# Designing a nanobody against a Streptomyces HNH protein

Our target is an HNH endonuclease signature motif containing protein from Streptomyces, possibly just one domain of it.

Target sequence: MILARRARKRVEIGISLREDLWALGQPQPRCYLCGFLFGPQARDKFLRESTARPPVSKLVDFTRPRGQLPAQLCIEVDHVIPVAEGGQTIIDNLRLACGWCNSTKNRYTNIYDATPWSGGIFQHPALGPVTRPQPLWVLRTVATRRRCEHPDGCSSKIEDSELFAGPRNPKGALTPVNLAVYCETHDPWHLDRWIGPKRLAASSTA

Starting nanobody, numbered sequentially along the chain: EVQLVESGGGVVQPGGSLRLSCVASRIIKKKHAMAWYRQTPGNQRDWLATIGRTGVTKYADSVKGRFTVSRDNAKNTVYLQMNSLRPEDTALYYCRDFNRDYWGQGTLVTVSS

Folding the sequences together gives this model.
């Protein structure tokens, strides 16, 4: 039996490839899975100009709490075709991803290591009880739809905007059938999306 | 310690061509990603083109097909070939070392009849 998970070790991405990936991401390098705009501290660490990580965030998206840990704000290199599936470490097969998206993608591709989702209902300070979507649902919805889906129409897309998963029906549960993708302007939660990370500290996996 | 010097700017008629050069001092590492920007008075610098360490390139939509960025690593020089110039291309043109945020002084391009 071939152990497909033997290829889980990270492939080292040298400085030459990092610089080219950064150059190809101009003028505003973003996570290819969610549109998150990388800051200068993440850039400097990625290009090996600094060893410092970005500081933890004061506010996080309660459905995608990037910024509870510094690593979630860092830049990672992702293989579009995974190495385990024969993907090569060349520019055409490489993309920049934020640490949250990269970790979420990797966590849920290993069926032997999967942790059950246990944070289904979150007591939101303004919205009341909200069924939190599994992190993988947030990742997949945003990464596959890749554009703002506001019913009045919108031209925002992952290449020029950070995108967010949110409800189609504001009163419905956040199951996959009720998830849609929004840019910041059309986000149905607006400021209510953003909460202090300590309110999420009781979550078992996020 | 590090200087980027642009040259090759000048006055040209619409439809004409110019080739800009950006020469790095001996200190700047020739393997860095390099970019061209332009700026009109009272406006922010607009990104035009980038060339990576290995020669990969990317262009802004406004110049794609008209401008070509290239490099000669032996001369520590990055070039911007500008064709089919329009009056709207009149600006101060800068090169930039993306990895270190170094900028040149700029070279003026004027497109007028």
């Amino acid at each position: 039996m071939i152990l497909a998970r033997r290829a889980r070790k990270r492939v080292e991405i040298g400085i030459s490839l990092r610089e080219d990936l950064w150059a190809l991401g101009q003028p505003q390098p973003r996570c290819y899975l969610c549109g998150f705009l990388f800051g200068p501290q993440a850039r400097d660490k990625f290009l090996r100009e600094s060893t410092a990580r970005p500081p933890v965030s004061k506010l996080v998206d309660f459905t995608r709490p990037r910024g509870q840990l510094p690593a979630q704000l860092c830049i990672e290199v992702d293989h579009v075709i995974p190495v385990a599936e024969g993907g090569q470490t060349i520019i055409d097969n490489l993309r920049l991803a934020c640490g949250w998206c990269n970790s979420t993608k990797n966590r849920y591709t290993n069926i032997y290591d999967a942790t059950p989702w246990s944070g289904g209902i979150f007591q939101h300070p303004a919205l009341g009880p909200v069924t939190r979507p599994q992190p993988l649902w947030v990742l997949r919805t945003v990464a596959t739809r890749r554009r703002c889906e506001h019913p009045d129409g919108c031209s925002s897309k992952i290449e020029d905007s950070e995108l967010f998963a949110g409800p189609r029906n504001p009163k419905g549960a956040l199951t996959p059938v009720n998830l849609a993708v929004y840019c910041e302007t059309h986000d149905p939660w607006h400021l209510d999306r953003w909460i202090g990370p300590k309110r999420l500290a009781a979550s078992s996996t996020a | 310690e590090v200087q980027l010097v642009e040259s090759g700017g000048g006055v040209v008629q619409p439809g004409g061509s110019l080739r800009l050069s950006c020469v790095a001092s001996r200190i700047i590492k020739k393997k860095h990603a390099m970019a061209w920007y332009r700026q009109t008075p009272g406006n922010q610098r607009d990104w035009l083109a980038t060339i990576g360490r290995t020669g990969v390139t990317k262009y802004a939509d406004s110049v794609k097909g008209r401008f070509t960025v290239s490099r000669d690593n032996a001369k520590n020089t990055v070039y911007l070939q500008m064709n089919s110039l329009r009056p709207e291309d009149t600006a101060l043109y800068y090169c930039r070392d993306f990895n270190r945020d170094y900028w040149g002084q700029g070279t003026l391009v004027t497109v007028s009849s």

Every structure and outcome here is a computer prediction, with nothing measured at the bench.

## Trial 1: K31Y/N99S/D101E

Owing to K31Y/N99S/D101E, the complex is predicted to weaken. Our Lys31 in CDR1 and Asn99 in CDR3 only graze the target, while Asp101, also in CDR3, forms a salt bridge with target Arg43. Glutamate keeps that charge but lengthens its reach. The variant cannot be placed reliably on the target, and we cannot tell which change is responsible.

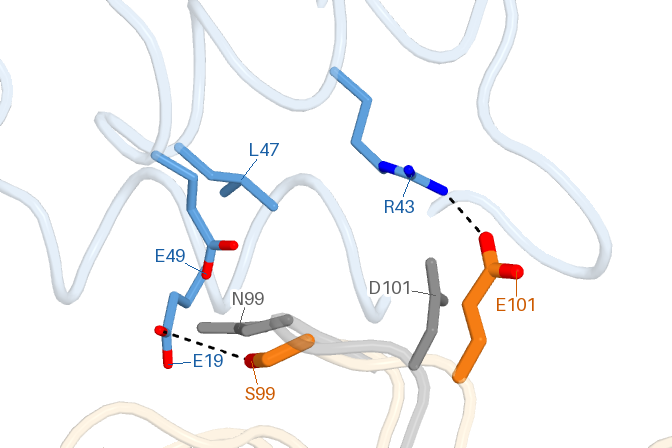
N99S and D101E near target Glu19, Arg43, Leu47 and Glu49, with old side chains gray, new ones orange and target residues blue. Here and below, any dashes link polar atoms that lie close in one sampled model; a bond that most other predictions lack is treated as absent in the text.

## Trial 2: R100Y

The sequence containing R100Y is predicted to bind more loosely. Arg100 in CDR3 pairs with the target's Glu49, and tyrosine has no positive charge to offer. No dependable pose emerges, perhaps because this design needs a charged partner for that acid.

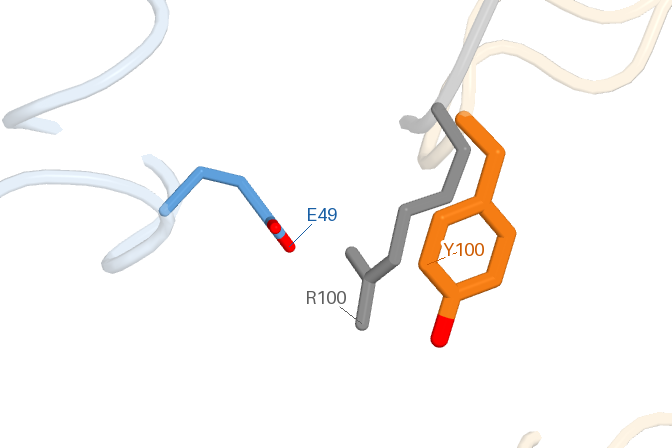
R100Y beside target Glu49.

## Trial 3: T57P/F98Y/N99R

For T57P/F98Y/N99R, predicted affinity goes down. Thr57 in CDR2 brushes target Leu24, Phe98 in CDR3 rests against target Gln26, and Asn99 lies near target Glu19 and Glu49. Proline could strain the backbone, but with the pose uncertain and the changes bundled, that is only a guess.

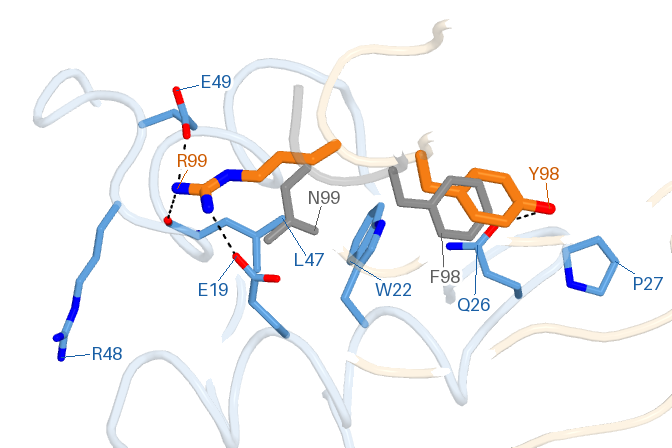
N99R and F98Y among target Glu19, Trp22, Gln26 and Glu49.

## Trial 4: G52F

G52F likely makes a looser binder than the working design, the model says. Gly52 in CDR2 just reaches Asp20 and Ala23 on a target helix. With phenylalanine there is no convincing pose, which suggests too little room for a ring.

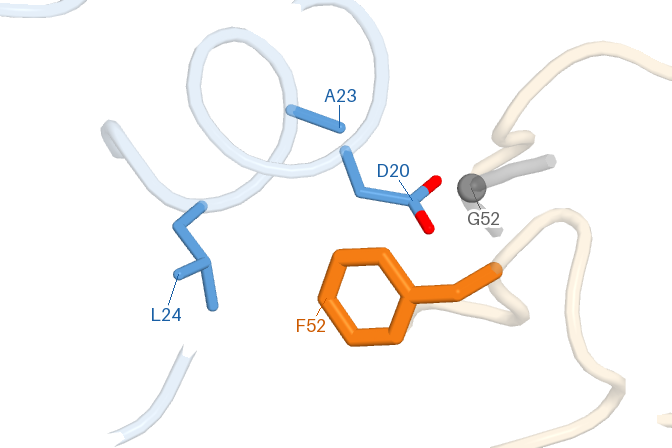
G52F facing target Asp20, Ala23 and Leu24.

## Trial 5: G52N

Introducing G52N lowers the predicted affinity. Asparagine is smaller than phenylalanine and polar, yet the pose is again unreliable. Even this side chain may crowd the helix. Our working design is still the starting sequence.

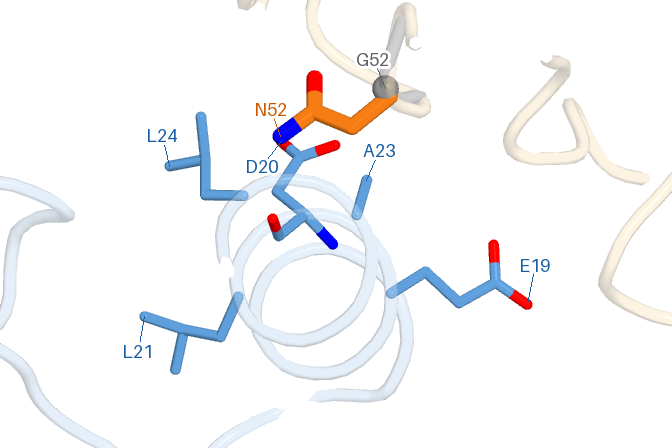
G52N, laid onto the earlier pose, near target Glu19, Asp20, Ala23 and Leu24.

## Trial 6: I28K

There is reason to expect that I28K makes binding stronger. Neither isoleucine nor lysine at this CDR1 position holds a steady target contact. Elsewhere, our Arg53 in CDR2 gains a hydrogen bond to target Ser16, but the contacts do not show how the change brings that about. We carry Lys28 forward.

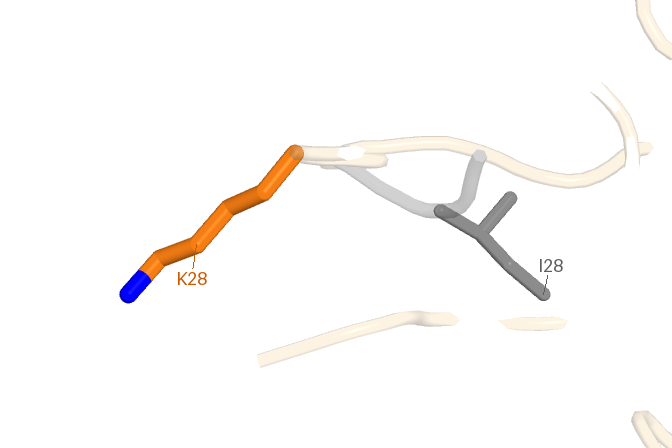
I28K, with the old binder laid onto the new pose and no target residue close enough to draw.

## Trial 7: R53S/N99R/R100Y

With R53S/N99R/R100Y, the modelled complex strengthens. Ser53 gives up arginine's salt bridge to target Glu19, but keeps the hydrogen bonds to Ser16 and Asp20. At our position 99, asparagine's hydrogen bond to Glu19 gives way to arginine's salt bridges with Glu19 and Glu49, plus packing on target Ile15. Tyr100 hardly reaches Glu49.

Notice that Arg99 now serves the acids the old arginines served. That may be why R100Y is tolerated here, though no single change can take the credit. All three enter the working design.

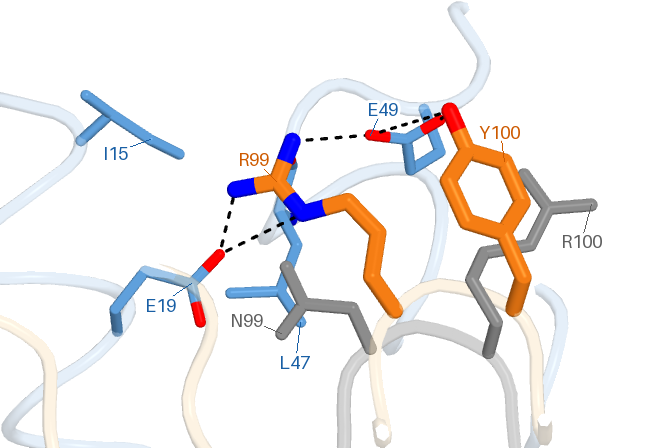
N99R and R100Y with target Ile15, Glu19, Leu47 and Glu49.

## Trial 8: T50K/I51L/D101S

The sequence containing T50K/I51L/D101S is predicted to bind far more loosely. In CDR2, Thr50 sits against target Ala23 and Gln26, while Ile51 only skims Ala23. Lysine may be too long for threonine's place, and Ser101 cannot keep the salt bridge to target Arg43. Either could explain why no trustworthy pose remains.

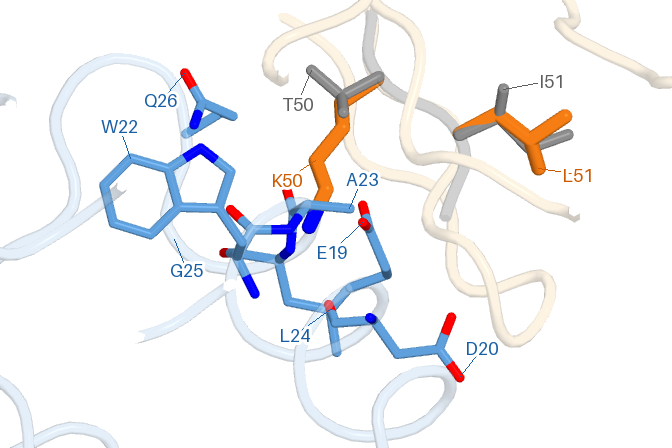
T50K and I51L, laid onto the earlier pose, near target Ala23, Leu24 and Gln26.

## Trial 9: T50K/V56G/K58F

For T50K/V56G/K58F, computed affinity drops sharply. Besides repeating Lys50, this removes the CDR2 valine that packs against target Asp20 and Leu24. It also removes Lys58, which hydrogen-bonds to the target backbone at Leu24 and Gln26, something phenylalanine's ring cannot do. The pose becomes uncertain, and each change is a plausible cause.

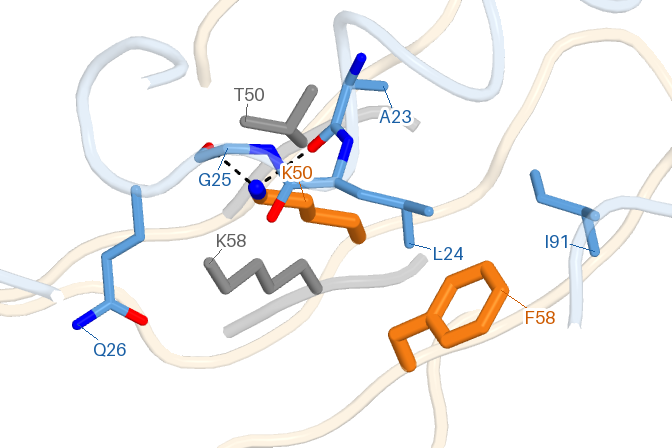
T50K and K58F around target Ala23, Leu24, Gln26 and Ile91.

## Trial 10: I51K/V56N/R99T

I51K/V56N/R99T likely makes a much looser binder, by prediction. Lys51 has no steady contact, and Asn56 leaves target Asp20 and Leu24 for Ile91. Thr99 hydrogen-bonds to target Glu19, but arginine's salt bridges are gone.

Our Ala33 and Ser53 also lose contacts with Glu19. New ones appear, from our Lys29 to Glu19, Tyr37 to Gln26 and Thr50 to the Ala23 backbone, but apparently they cannot compensate.

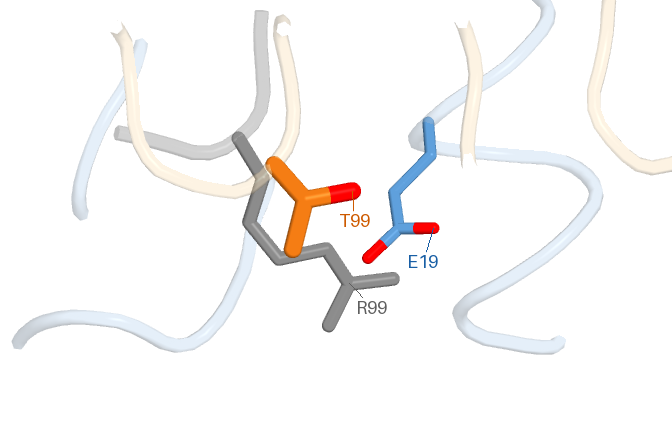
R99T beside target Glu19, with the old binder laid onto the new pose.

## Trial 11: R99E

Introducing R99E greatly lowers the predicted affinity. Here we see position 99 changed alone. We put a negative charge where arginine bridges target Glu19 and Glu49, and no reliable pose survives. Repulsion in place of attraction is the natural reading.

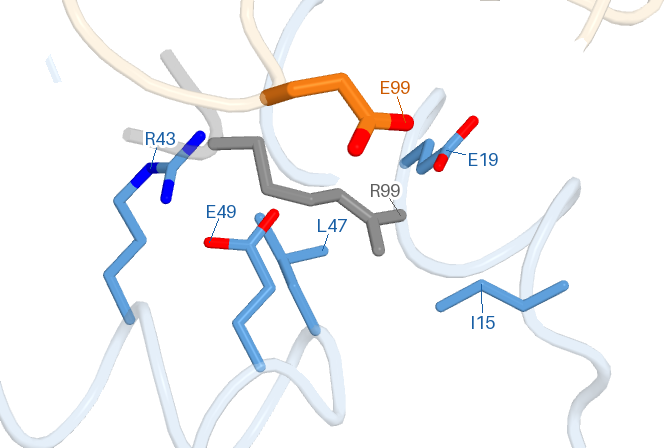
R99E among target Ile15, Glu19, Arg43 and Glu49.

## Trial 12: F98Y

We can expect F98Y to make binding neither stronger nor weaker. Phe98 packs against target Trp22 and Gln26. Tyrosine loses the Trp22 contact, while adding a hydrogen bond to Gln26 and a backbone hydrogen bond with target Arg43. The trade seems about even, and we keep phenylalanine.

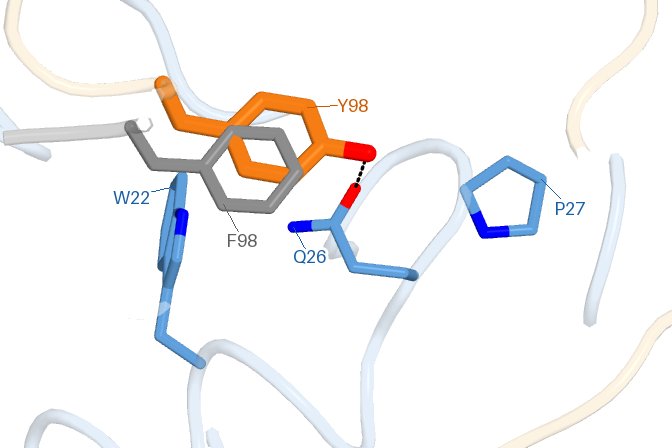
F98Y against target Trp22, Gln26 and Pro27.

## Trial 13: K31Y

Owing to K31Y, the complex is predicted to weaken greatly. Lysine and tyrosine both only graze target Glu19, so direct contacts do not explain this. Lysine's charge might help at a distance. The result does make K31Y a suspect in our first trial.

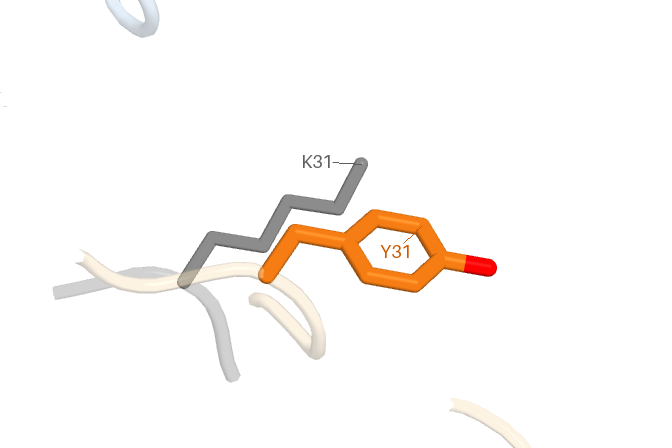
K31Y, with no target residue close enough to draw.

## Trial 14: G52A

The sequence containing G52A is predicted to bind more tightly. Where glycine scarcely met the helix, alanine packs on target Asp20 and Leu24. A methyl group seems to fit where phenylalanine and asparagine did not, although those were tried on the starting design.

The pose also shifts. Our framework Tyr37 hydrogen-bonds to target Gln26, and Thr50 bonds to the Ala23 backbone and packs on Leu24. Our Ala33 and Ser53 lose contacts with Glu19, and Thr54 loses its backbone bond to Asp20. Several of these shifts also occurred in trial 10, so they alone cannot explain the gain. Ala52 joins the working design.

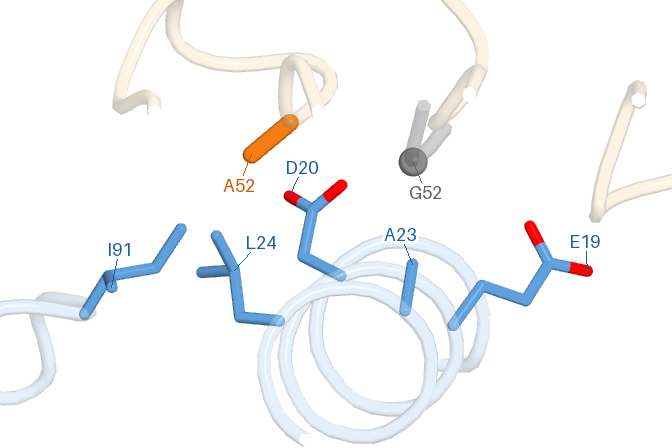
G52A with target Glu19, Asp20, Ala23, Leu24 and Ile91.

## Trial 15: T50A/F98Y/R99V

For T50A/F98Y/R99V, predicted affinity falls steeply, and the pose is no longer dependable. Alanine lacks the hydroxyl that Thr50 offers the target's Ala23 backbone, and valine cannot form Arg99's salt bridge with Glu19. Since F98Y alone was neutral earlier, those two are the likelier causes, though Phe98 now packs on target Ala23 as well.

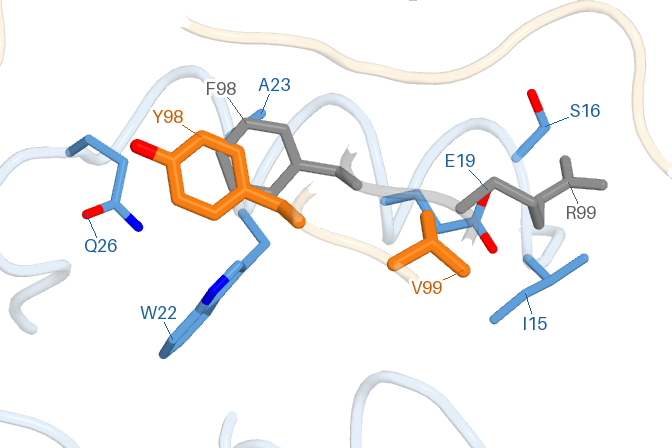
F98Y and R99V near target Glu19, Trp22, Ala23 and Gln26.

## What this target wants

The best design comes from trial 14 and carries I28K/G52A/R53S/N99R/R100Y. It is predicted to bind far better than the start, with a confidently modelled interface.

Final sequence: EVQLVESGGGVVQPGGSLRLSCVASRIKKKKHAMAWYRQTPGNQRDWLATIASTGVTKYADSVKGRFTVSRDNAKNTVYLQMNSLRPEDTALYYCRDFRYDYWGQGTLVTVSS

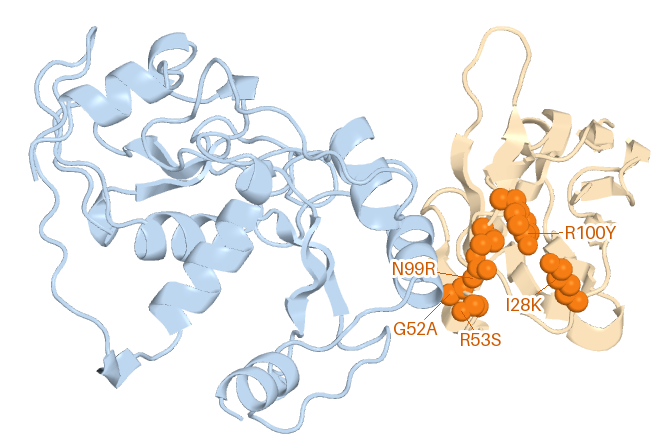
The whole final complex, with the target pale blue, the binder pale orange and side chains that differ from the start as orange spheres.

The predictions favor compact CDR2 side chains against the target helix from Ser16 to Leu24. Our Thr50, Ala52 and Val56 pack around Leu24, Ser53 hydrogen-bonds to Ser16 and Asp20, and Lys58 reaches the Leu24 backbone. Framework Tyr37 and Trp47 meet target Gln26 in the adjoining loop.

In CDR3, they favor an aromatic ring at 98, arginine at 99 facing target Glu19, and aspartate at 101 facing Arg43. In CDR1, they prefer lysine to isoleucine at 28 and to tyrosine at 31, for reasons the contacts leave open.

They argue against side chains larger than alanine at 52, an acid at 99, and removing Arg100 with nothing to replace its charge. Changes at 50, 56, 58 and 101 fared poorly too, but always in combination, so keeping those residues is the prudent choice on less direct evidence.